Mutating a nanobody against a DUF234 domain protein

A tryptophan, set in a loop beside a largely hydrophobic helical face, marked the binding site on the target, a DUF234 domain-containing protein from an unclassified Syntrophus. The binder was a 118-residue nanobody, numbered here sequentially along its chain. Nothing was measured: all structures and outcomes were computed predictions.

Target sequence, possibly a single domain of the protein: MWIAETFDQFVAAAYEEVCREKCFSLMKEGRMAFTAIGRWWDRNEEADIVALDEEGGTAWFGECKWSRNKVGIDVYEDLVRKAGLVTWRAGVRRDRFILFSRSGFTEAMTARALQDGVLLK

Starting nanobody: QVQLQESGGGLVQAGGSLRLSCAGSGRISDFAVVAWFRQAPGKEREFVSSIFFEEDIQVYRDSVKGRFTIARDNAANAVYLQMNSLKPEDTAVYYCAAIGAEDDSKYWGQGTQVTVSS

Predicted structure:
């Protein structure tokens, strides 16, 4: 009686750990810097990745999408909204964004990422 | 049709080792992820480990990190779960599961019993 939706939930949670491992790889490559990384939540809001560069004053915000659908601008814009709820050095920090997708990104999101400097993985 | 079959379970003393194998009638390279789950009597099925094939990254439940290793062997067309330093708490039926890379199809094995005596 174990259902397929439960399997998907476990895999999606495991994928978040995959994405965090990729963040460490990006740091080794010099493309990200951070001193702390974890999941963030507040009331009814959640972000899969918040990585803080305490020395450089940058916060990274990320979403990890385990889905057949390509990730579009709506996911990015929702993440930007959530970043505005994070209080760590609000108003004086720099915000950076990263999106991870099983199935890739829409053309619109790819173009927006080039414009805004969003990392797509 | 693709079917998964586990093997390698059995009875072992605490501190011992077992290697579970997950093989299928199709090629394992056609999967996006292969995972191991376990279910002890009277408990819910719980995640143990997974390997994400494209990323080549392994994920583990905290209680098994450092003791269990998941790996694939394309030549043998199998995924293995090497279980070391086994504890009585590891006693369960272990299930292999997979998600197809192209079609999101889900596959389950029938399970293999692992029993760790104190």
């Amino acid at each position: 009686m174990w259902i397929a939706e439960t399997f998907d939930q476990f895999v999606a949670a495991a994928y978040e750990e995959v994405c965090r491992e990729k963040c460490f790889s990006l740091m080794k490559e010099g493309r990200m810097a951070f001193t702390a990384i974890g999941r963030w939540w507040d009331r009814n809001e959640e972000a899969d990745i918040v990585a803080l560069d305490e020395e450089g004053g940058t916060a990274w915000f990320g979403e990890c999408k385990w889905s057949r659908n390509k990730v579009g601008i709506d996911v990015y814009e929702d993440l930007v909204r959530k970043a505005g709820l994070v209080t760590w050095r609000a108003g004086v920090r720099r915000d950076r964004f990263i999106l991870f997708s099983r199935s890739g990104f829409t053309e619109a999101m790819t173009a927006r990422a080039l414009q805004d400097g969003v990392l797509l993985k | 049709q693709v079917q998964l079959q586990e093997s390698g379970g059995g009875l072992v003393q605490a501190g011992g080792s077992l290697r579970l194998s997950c093989a299928g009638s199709g090629r394992i390279s056609d999967f996006a992820v292969v995972a191991w789950f376990r279910q002890a009597p009277g408990k819910e099925r719980e995640f143990v480990s997974s390997i994400f094939f494209e990323e080549d990254i392994q994920v583990y439940r905290d209680s098994v990190k450092g003791r269990f290793t998941i790996a694939r062997d394309n030549a043998a067309n199998a995924v293995y779960l090497q279980m070391n330093s086994l504890k009585p708490e590891d006693t369960a039926v272990y299930y292999c599961a997979a998600i197809g890379a192209e079609d999101d199809s889900k596959y389950w094995g029938q399970g293999t019993q692992v029993t760790v005596s104190s």

Each trial mutated the working design, the best nanobody so far, and was compared with it.

Trial 1. Two mutations were made: A to S at position 32 in CDR1, and F to A at position 52 in CDR2. A32 had touched target W66, while F52 lay among target V11, A14, Y15, V18 and W66. The predicted binding verdict was strongly unfavorable. No reliable pose emerged. Losing the ring plausibly left a cavity, although the two effects could not be separated.

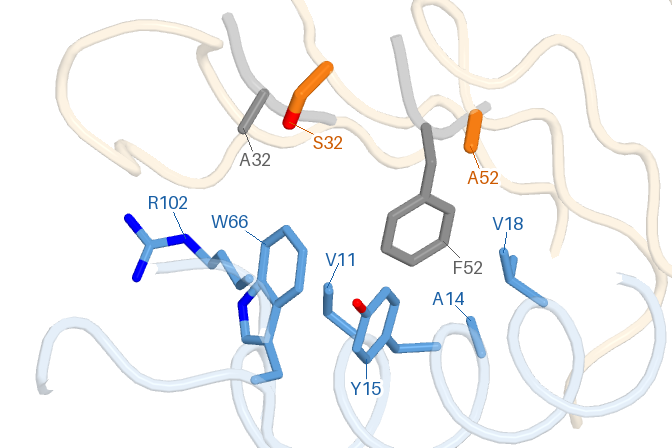
F to A at 52 and A to S at 32 near target Y15, V18 and W66, with old side chains gray, new ones orange and target residues blue. Dashes in these pictures mark polar contacts in a single prediction; only those that persist from model to model count as bonds in the text.

Trial 2. E to I at position 55 in CDR2 accompanied I to Y at position 99 in CDR3. E55 had contacted target V18 and K22, and I99 target F7 and V11. The variant was predicted to bind much worse. Its placement was uncertain, and neither mutation could be singled out.

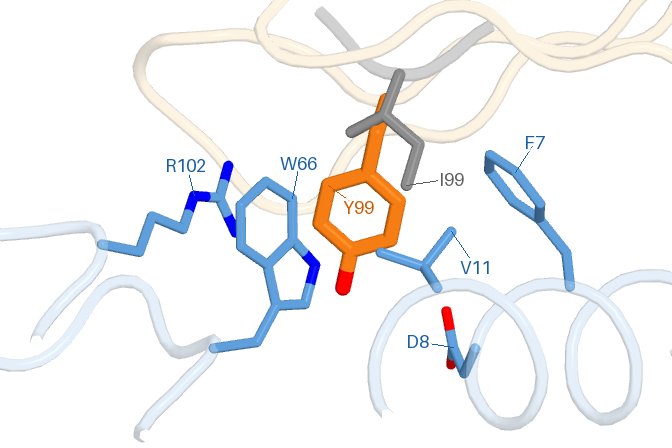
I to Y at 99, with target F7, D8, V11 and R102.

Trial 3. E to Y at position 55 replaced the glutamate beside target V18 and K22. The variant behaved as a compromised binder in the model. It had no dependable pose, but a charged side chain may have suited this spot better than a bulky ring.

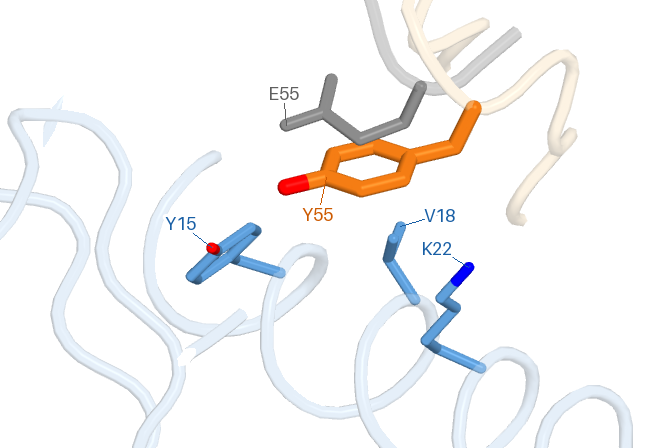
E to Y at 55, with target Y15, V18 and K22.

Trial 4. I to D at position 99 put an acid where isoleucine had rested against target F7 and V11. The predicted verdict on binding was favorable, and this became the working design. D99 still touched F7 and formed salt bridges with target R68 and R102. The binder's G100 and D103 gained backbone hydrogen bonds to R68, and its D104 switched its salt bridge from R102 to R68. Pairing with the arginines apparently outweighed repulsion from nearby target D8.

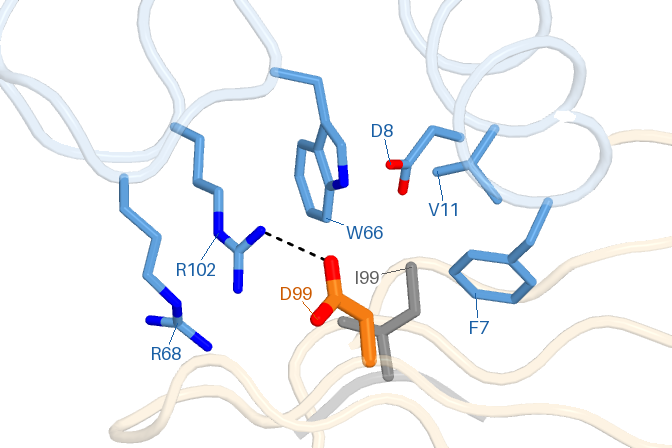
I to D at 99, with target F7, D8, R68 and R102.

Trial 5. V to L at position 59 in CDR2 was paired with A to E at position 101 in CDR3. V59 had touched target A14 and E17, and the backbone of A101 had hydrogen-bonded to target R68. The variant was expected to bind worse. L59 also reached target V18 and the backbone bond survived, but binder D99 traded its R68 salt bridge for a hydrogen bond to target W66. Either mutation could have been responsible.

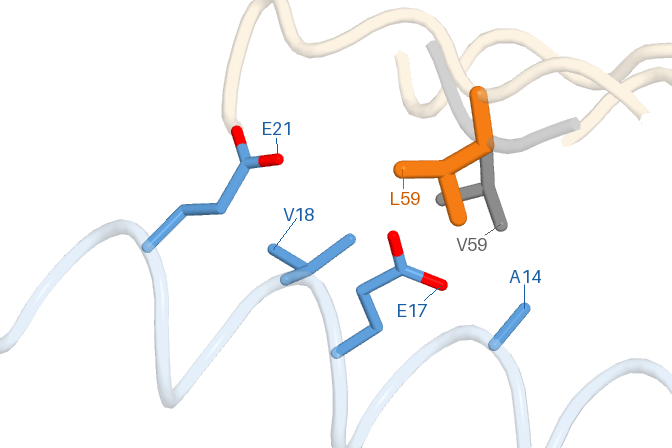
V to L at 59, with target A14, E17 and V18.

Trial 6. F to W at position 52 enlarged the ring lying among target V11, A14, Y15, V18 and W66. The modelled variant was a poorer binder. Tryptophan met the same residues, but binder V33 lost contact with V11, and binder D99 and G100 lost their bonds to target R68. The larger ring probably displaced its neighbors.

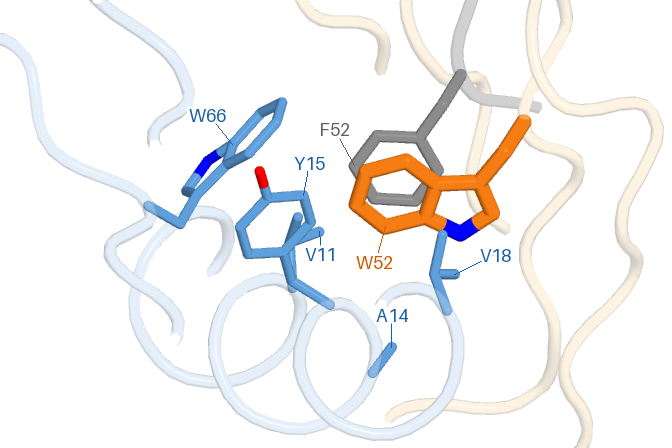
F to W at 52, with target V11, A14, Y15, V18 and W66.

Trial 7. A to G at position 97 in CDR3 removed a methyl group lying against target F7. The predicted verdict was neutral, and alanine stayed. Glycine only grazed F7, suggesting that the methyl contributed little.

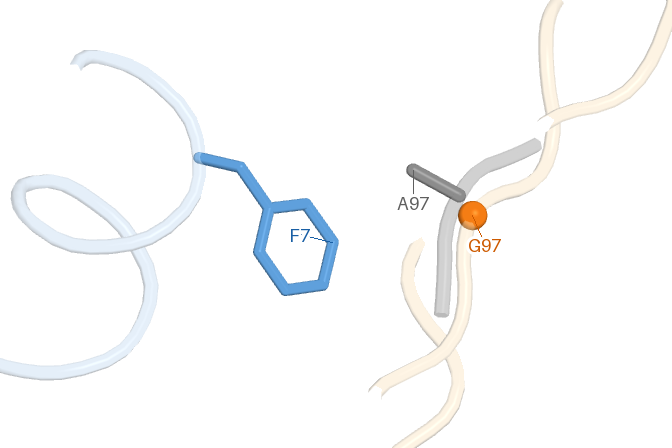
A to G at 97, with target F7.

Trial 8. E to D at position 102 shortened a CDR3 side chain that had only brushed target R68. The variant was predicted to bind about equally well and was not kept. The aspartate made no lasting contact, and binder W108 slipped off target F7. The position seemed peripheral.

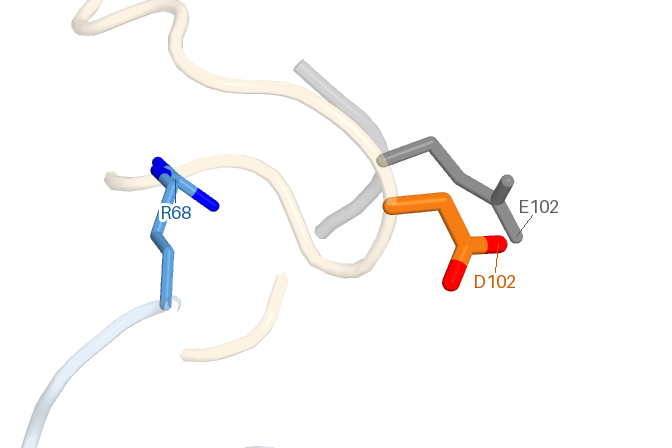
E to D at binder position 102, with target R68.

Trial 9. D to W at position 104 in CDR3 replaced an acid that had lain against target R68 and formed a salt bridge with it. The variant behaved as an improved binder in the prediction and became the working design. W104 spread across target W66, S67, R68 and R102, while binder D99, G100 and D103 gave up their bonds to R68. Broad packing of the indole, a ring well suited to aromatic and arginine neighbors, apparently more than repaid those losses.

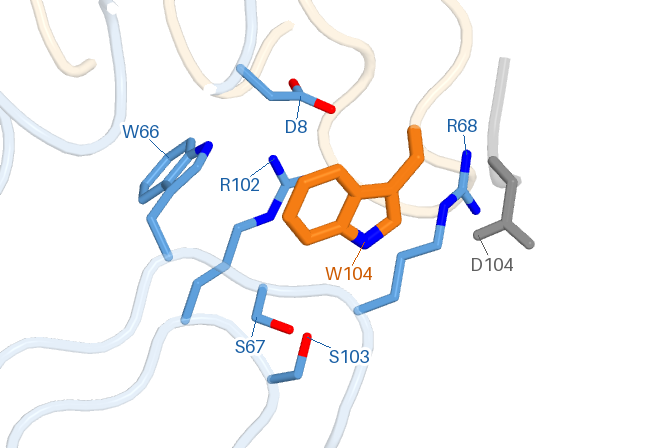
D to W at 104, with target W66, S67, R68 and R102.

Trial 10. F to M at position 52 came with D to P at position 99. F52 had occupied the hydrophobic patch around target Y15, and D99 had touched target F7 and paired with target R102. The computed binding verdict was strongly unfavorable. No convincing pose remained. Losing the ring, losing the charge or constraining CDR3 could each have contributed.

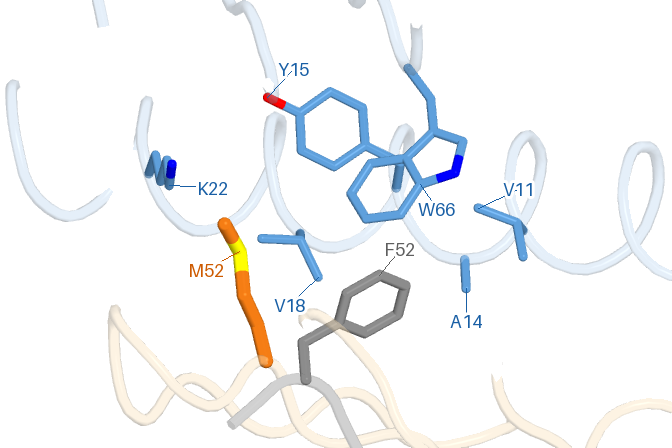
F to M at 52, with target V11, Y15, V18 and W66.

Trial 11. S to R at position 50 in CDR2 replaced a small residue that had just reached target A14. The variant was expected to bind far worse. It could not be placed reliably; a long, charged side chain probably had neither room nor a partner against this hydrophobic face.

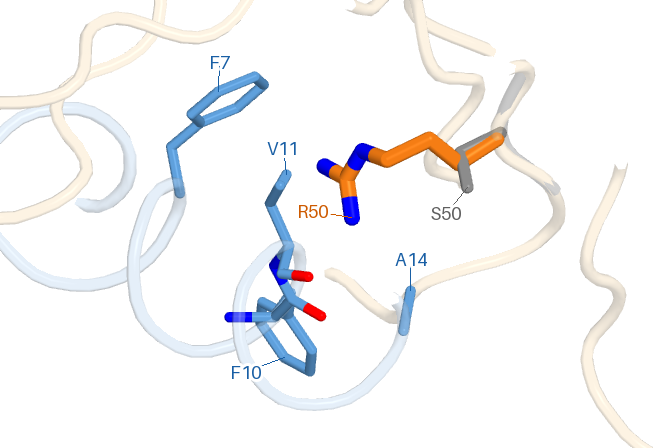
S to R at 50, laid onto the earlier design's pose, with target F7, F10, V11 and A14.

Trial 12. F to L at position 52 put an aliphatic side chain in place of the ring between the target's helix and W66. The model indicated a severely compromised binder. Its pose was unresolved. Taken with the tryptophan result, this suggested that the patch required phenylalanine's size and flat shape as well as its hydrophobicity.

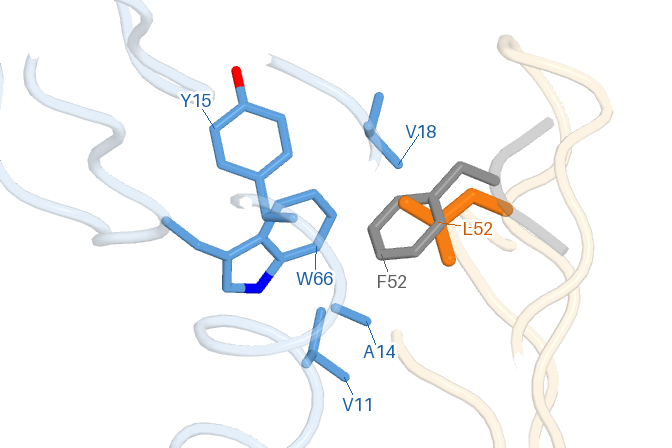
F to L at 52, with target V11, A14, Y15, V18 and W66.

Trial 13. A to P at position 97 was combined with D to L at position 103, both in CDR3. A97 had rested on target F7, and D103 had skimmed target R68. The predicted verdict was strongly unfavorable. P97 still met F7, L103 found no stable partner, and binder W104 lost target W66 and S67. Proline may have distorted the base of the loop, but its effect was not isolated.

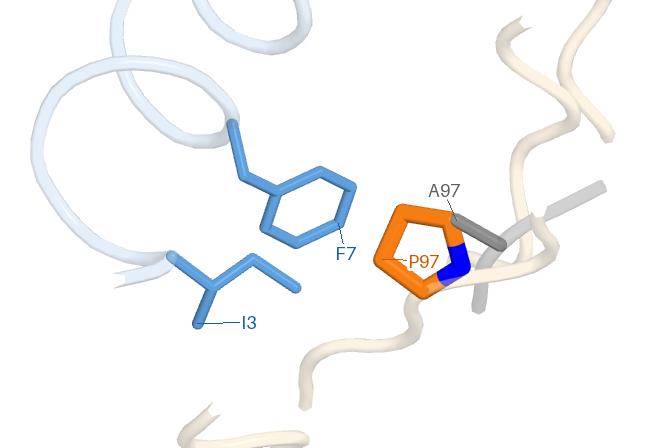
A to P at 97, with target I3 and F7.

Trial 14. I to A at position 57 in CDR2 was joined by A to F at position 101. I57 had contacted target V18 and E21, and the backbone of A101 now hydrogen-bonded to target R102. The variant was predicted to bind better, and both mutations entered the working design. A57 touched only V18, F101 kept the backbone bond, and binder E55 gained contact with target Y15. These small shifts did not clearly explain the gain or assign it to either mutation.

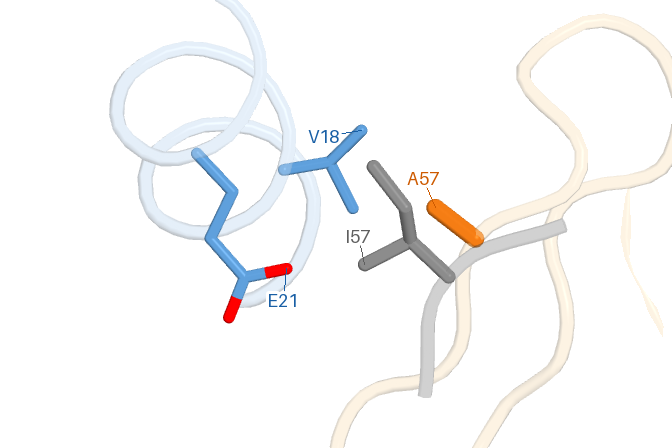
I to A at 57, with target V18 and E21.

Trial 15. E to I at position 55 replaced the glutamate now lying against target Y15 and V18. The modelled variant was a much weaker binder. Isoleucine kept both contacts, while binder A32 gained target R102 and binder V59 gained V18, so contacts did not account for the loss. As with tyrosine, removing the charge may have mattered.

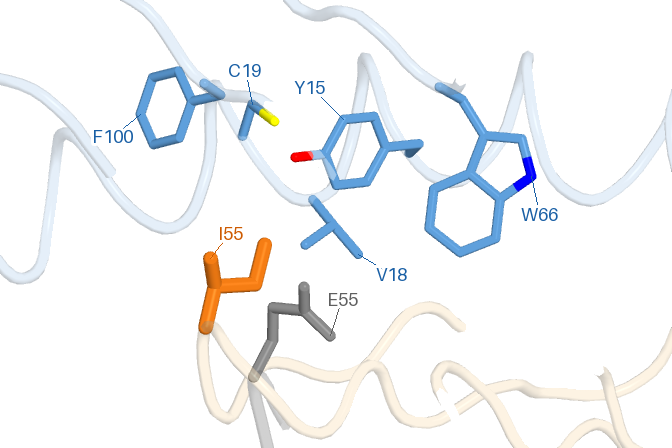
E to I at 55, with target Y15, V18 and W66.

Trial 16. V to I at position 59 extended a side chain that rested on target A14. The computed verdict was neutral, and valine was retained. Isoleucine also reached target E17 and V18, but the extra contact evidently added little.

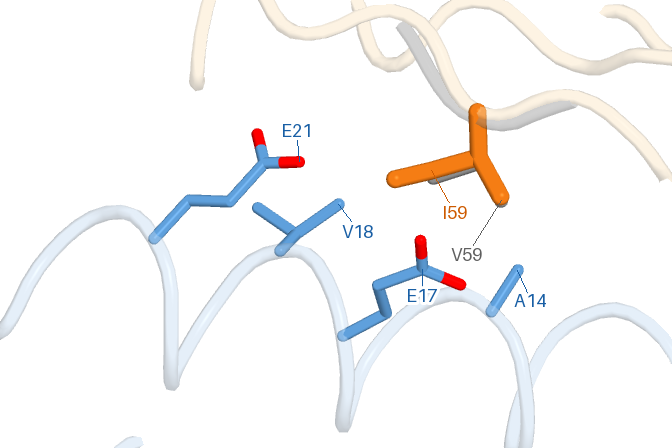
V to I at 59, with target A14, E17 and V18.

Trial 17. W to D at position 104 restored the original acid in place of the ring covering target W66, S67, R68 and R102. The variant was expected to bind worse. Aspartate regained its salt bridge with R68 but touched none of the others, again suggesting that broad packing was worth more than this ion pair.

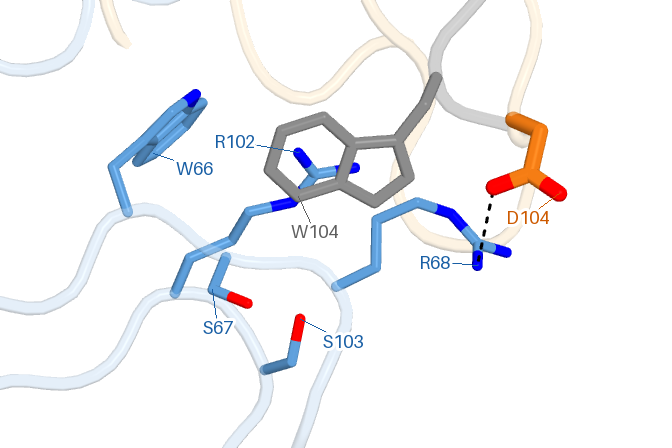
W to D at 104, with target W66, S67, R68 and R102.

Trial 18. A to G at position 98 in CDR3 trimmed a residue in marginal contact with target F7. The variant behaved as an equivalent binder in the model and was not adopted. The contact stayed marginal, so the methyl appeared dispensable.

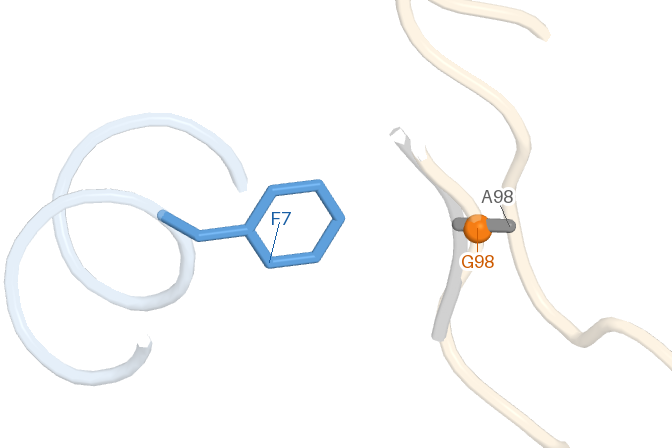
A to G at 98, with target F7.

The best design came from trial 14 and carried I to A at 57, I to D at 99, A to F at 101 and D to W at 104. It was predicted to bind far better than the starting nanobody, with moderate confidence in the interface.

Final nanobody: QVQLQESGGGLVQAGGSLRLSCAGSGRISDFAVVAWFRQAPGKEREFVSSIFFEEDAQVYRDSVKGRFTIARDNAANAVYLQMNSLKPEDTAVYYCAADGFEDWSKYWGQGTQVTVSS

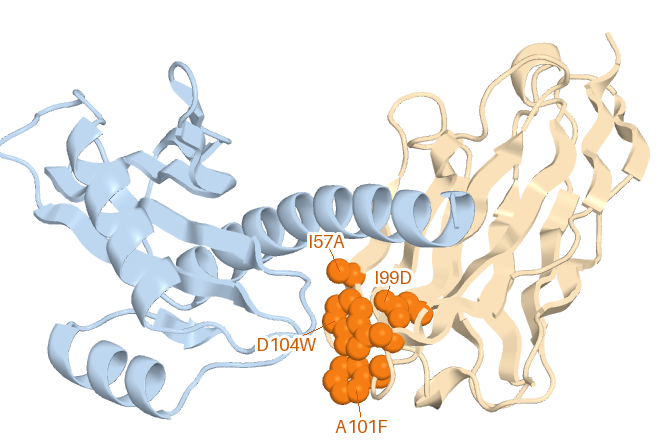
The final complex, with the target pale blue, the binder pale orange and side chains that differ from the start as orange spheres.

Overall, the predictions favored a binder that covered both the target's helical face and its arginine-bearing loops. They called for phenylalanine at binder position 52, between the helix and target W66; an acid at 99, paired with target R102; and tryptophan at 104, across target W66, S67, R68 and R102. Glutamate was preferred at 55 and a small residue at 50, while A57 and F101 were supported only as a pair. The binder's F37, F47 and W108 covered target F7 and F10, and its K65 and K106 paired with target E17 and D8, although none was varied. The predictions argued against resizing the ring at 52, putting isoleucine or tyrosine at 55, or placing arginine at 50. Proline at 97 or 99 was also suspect, though it was only tried alongside other mutations.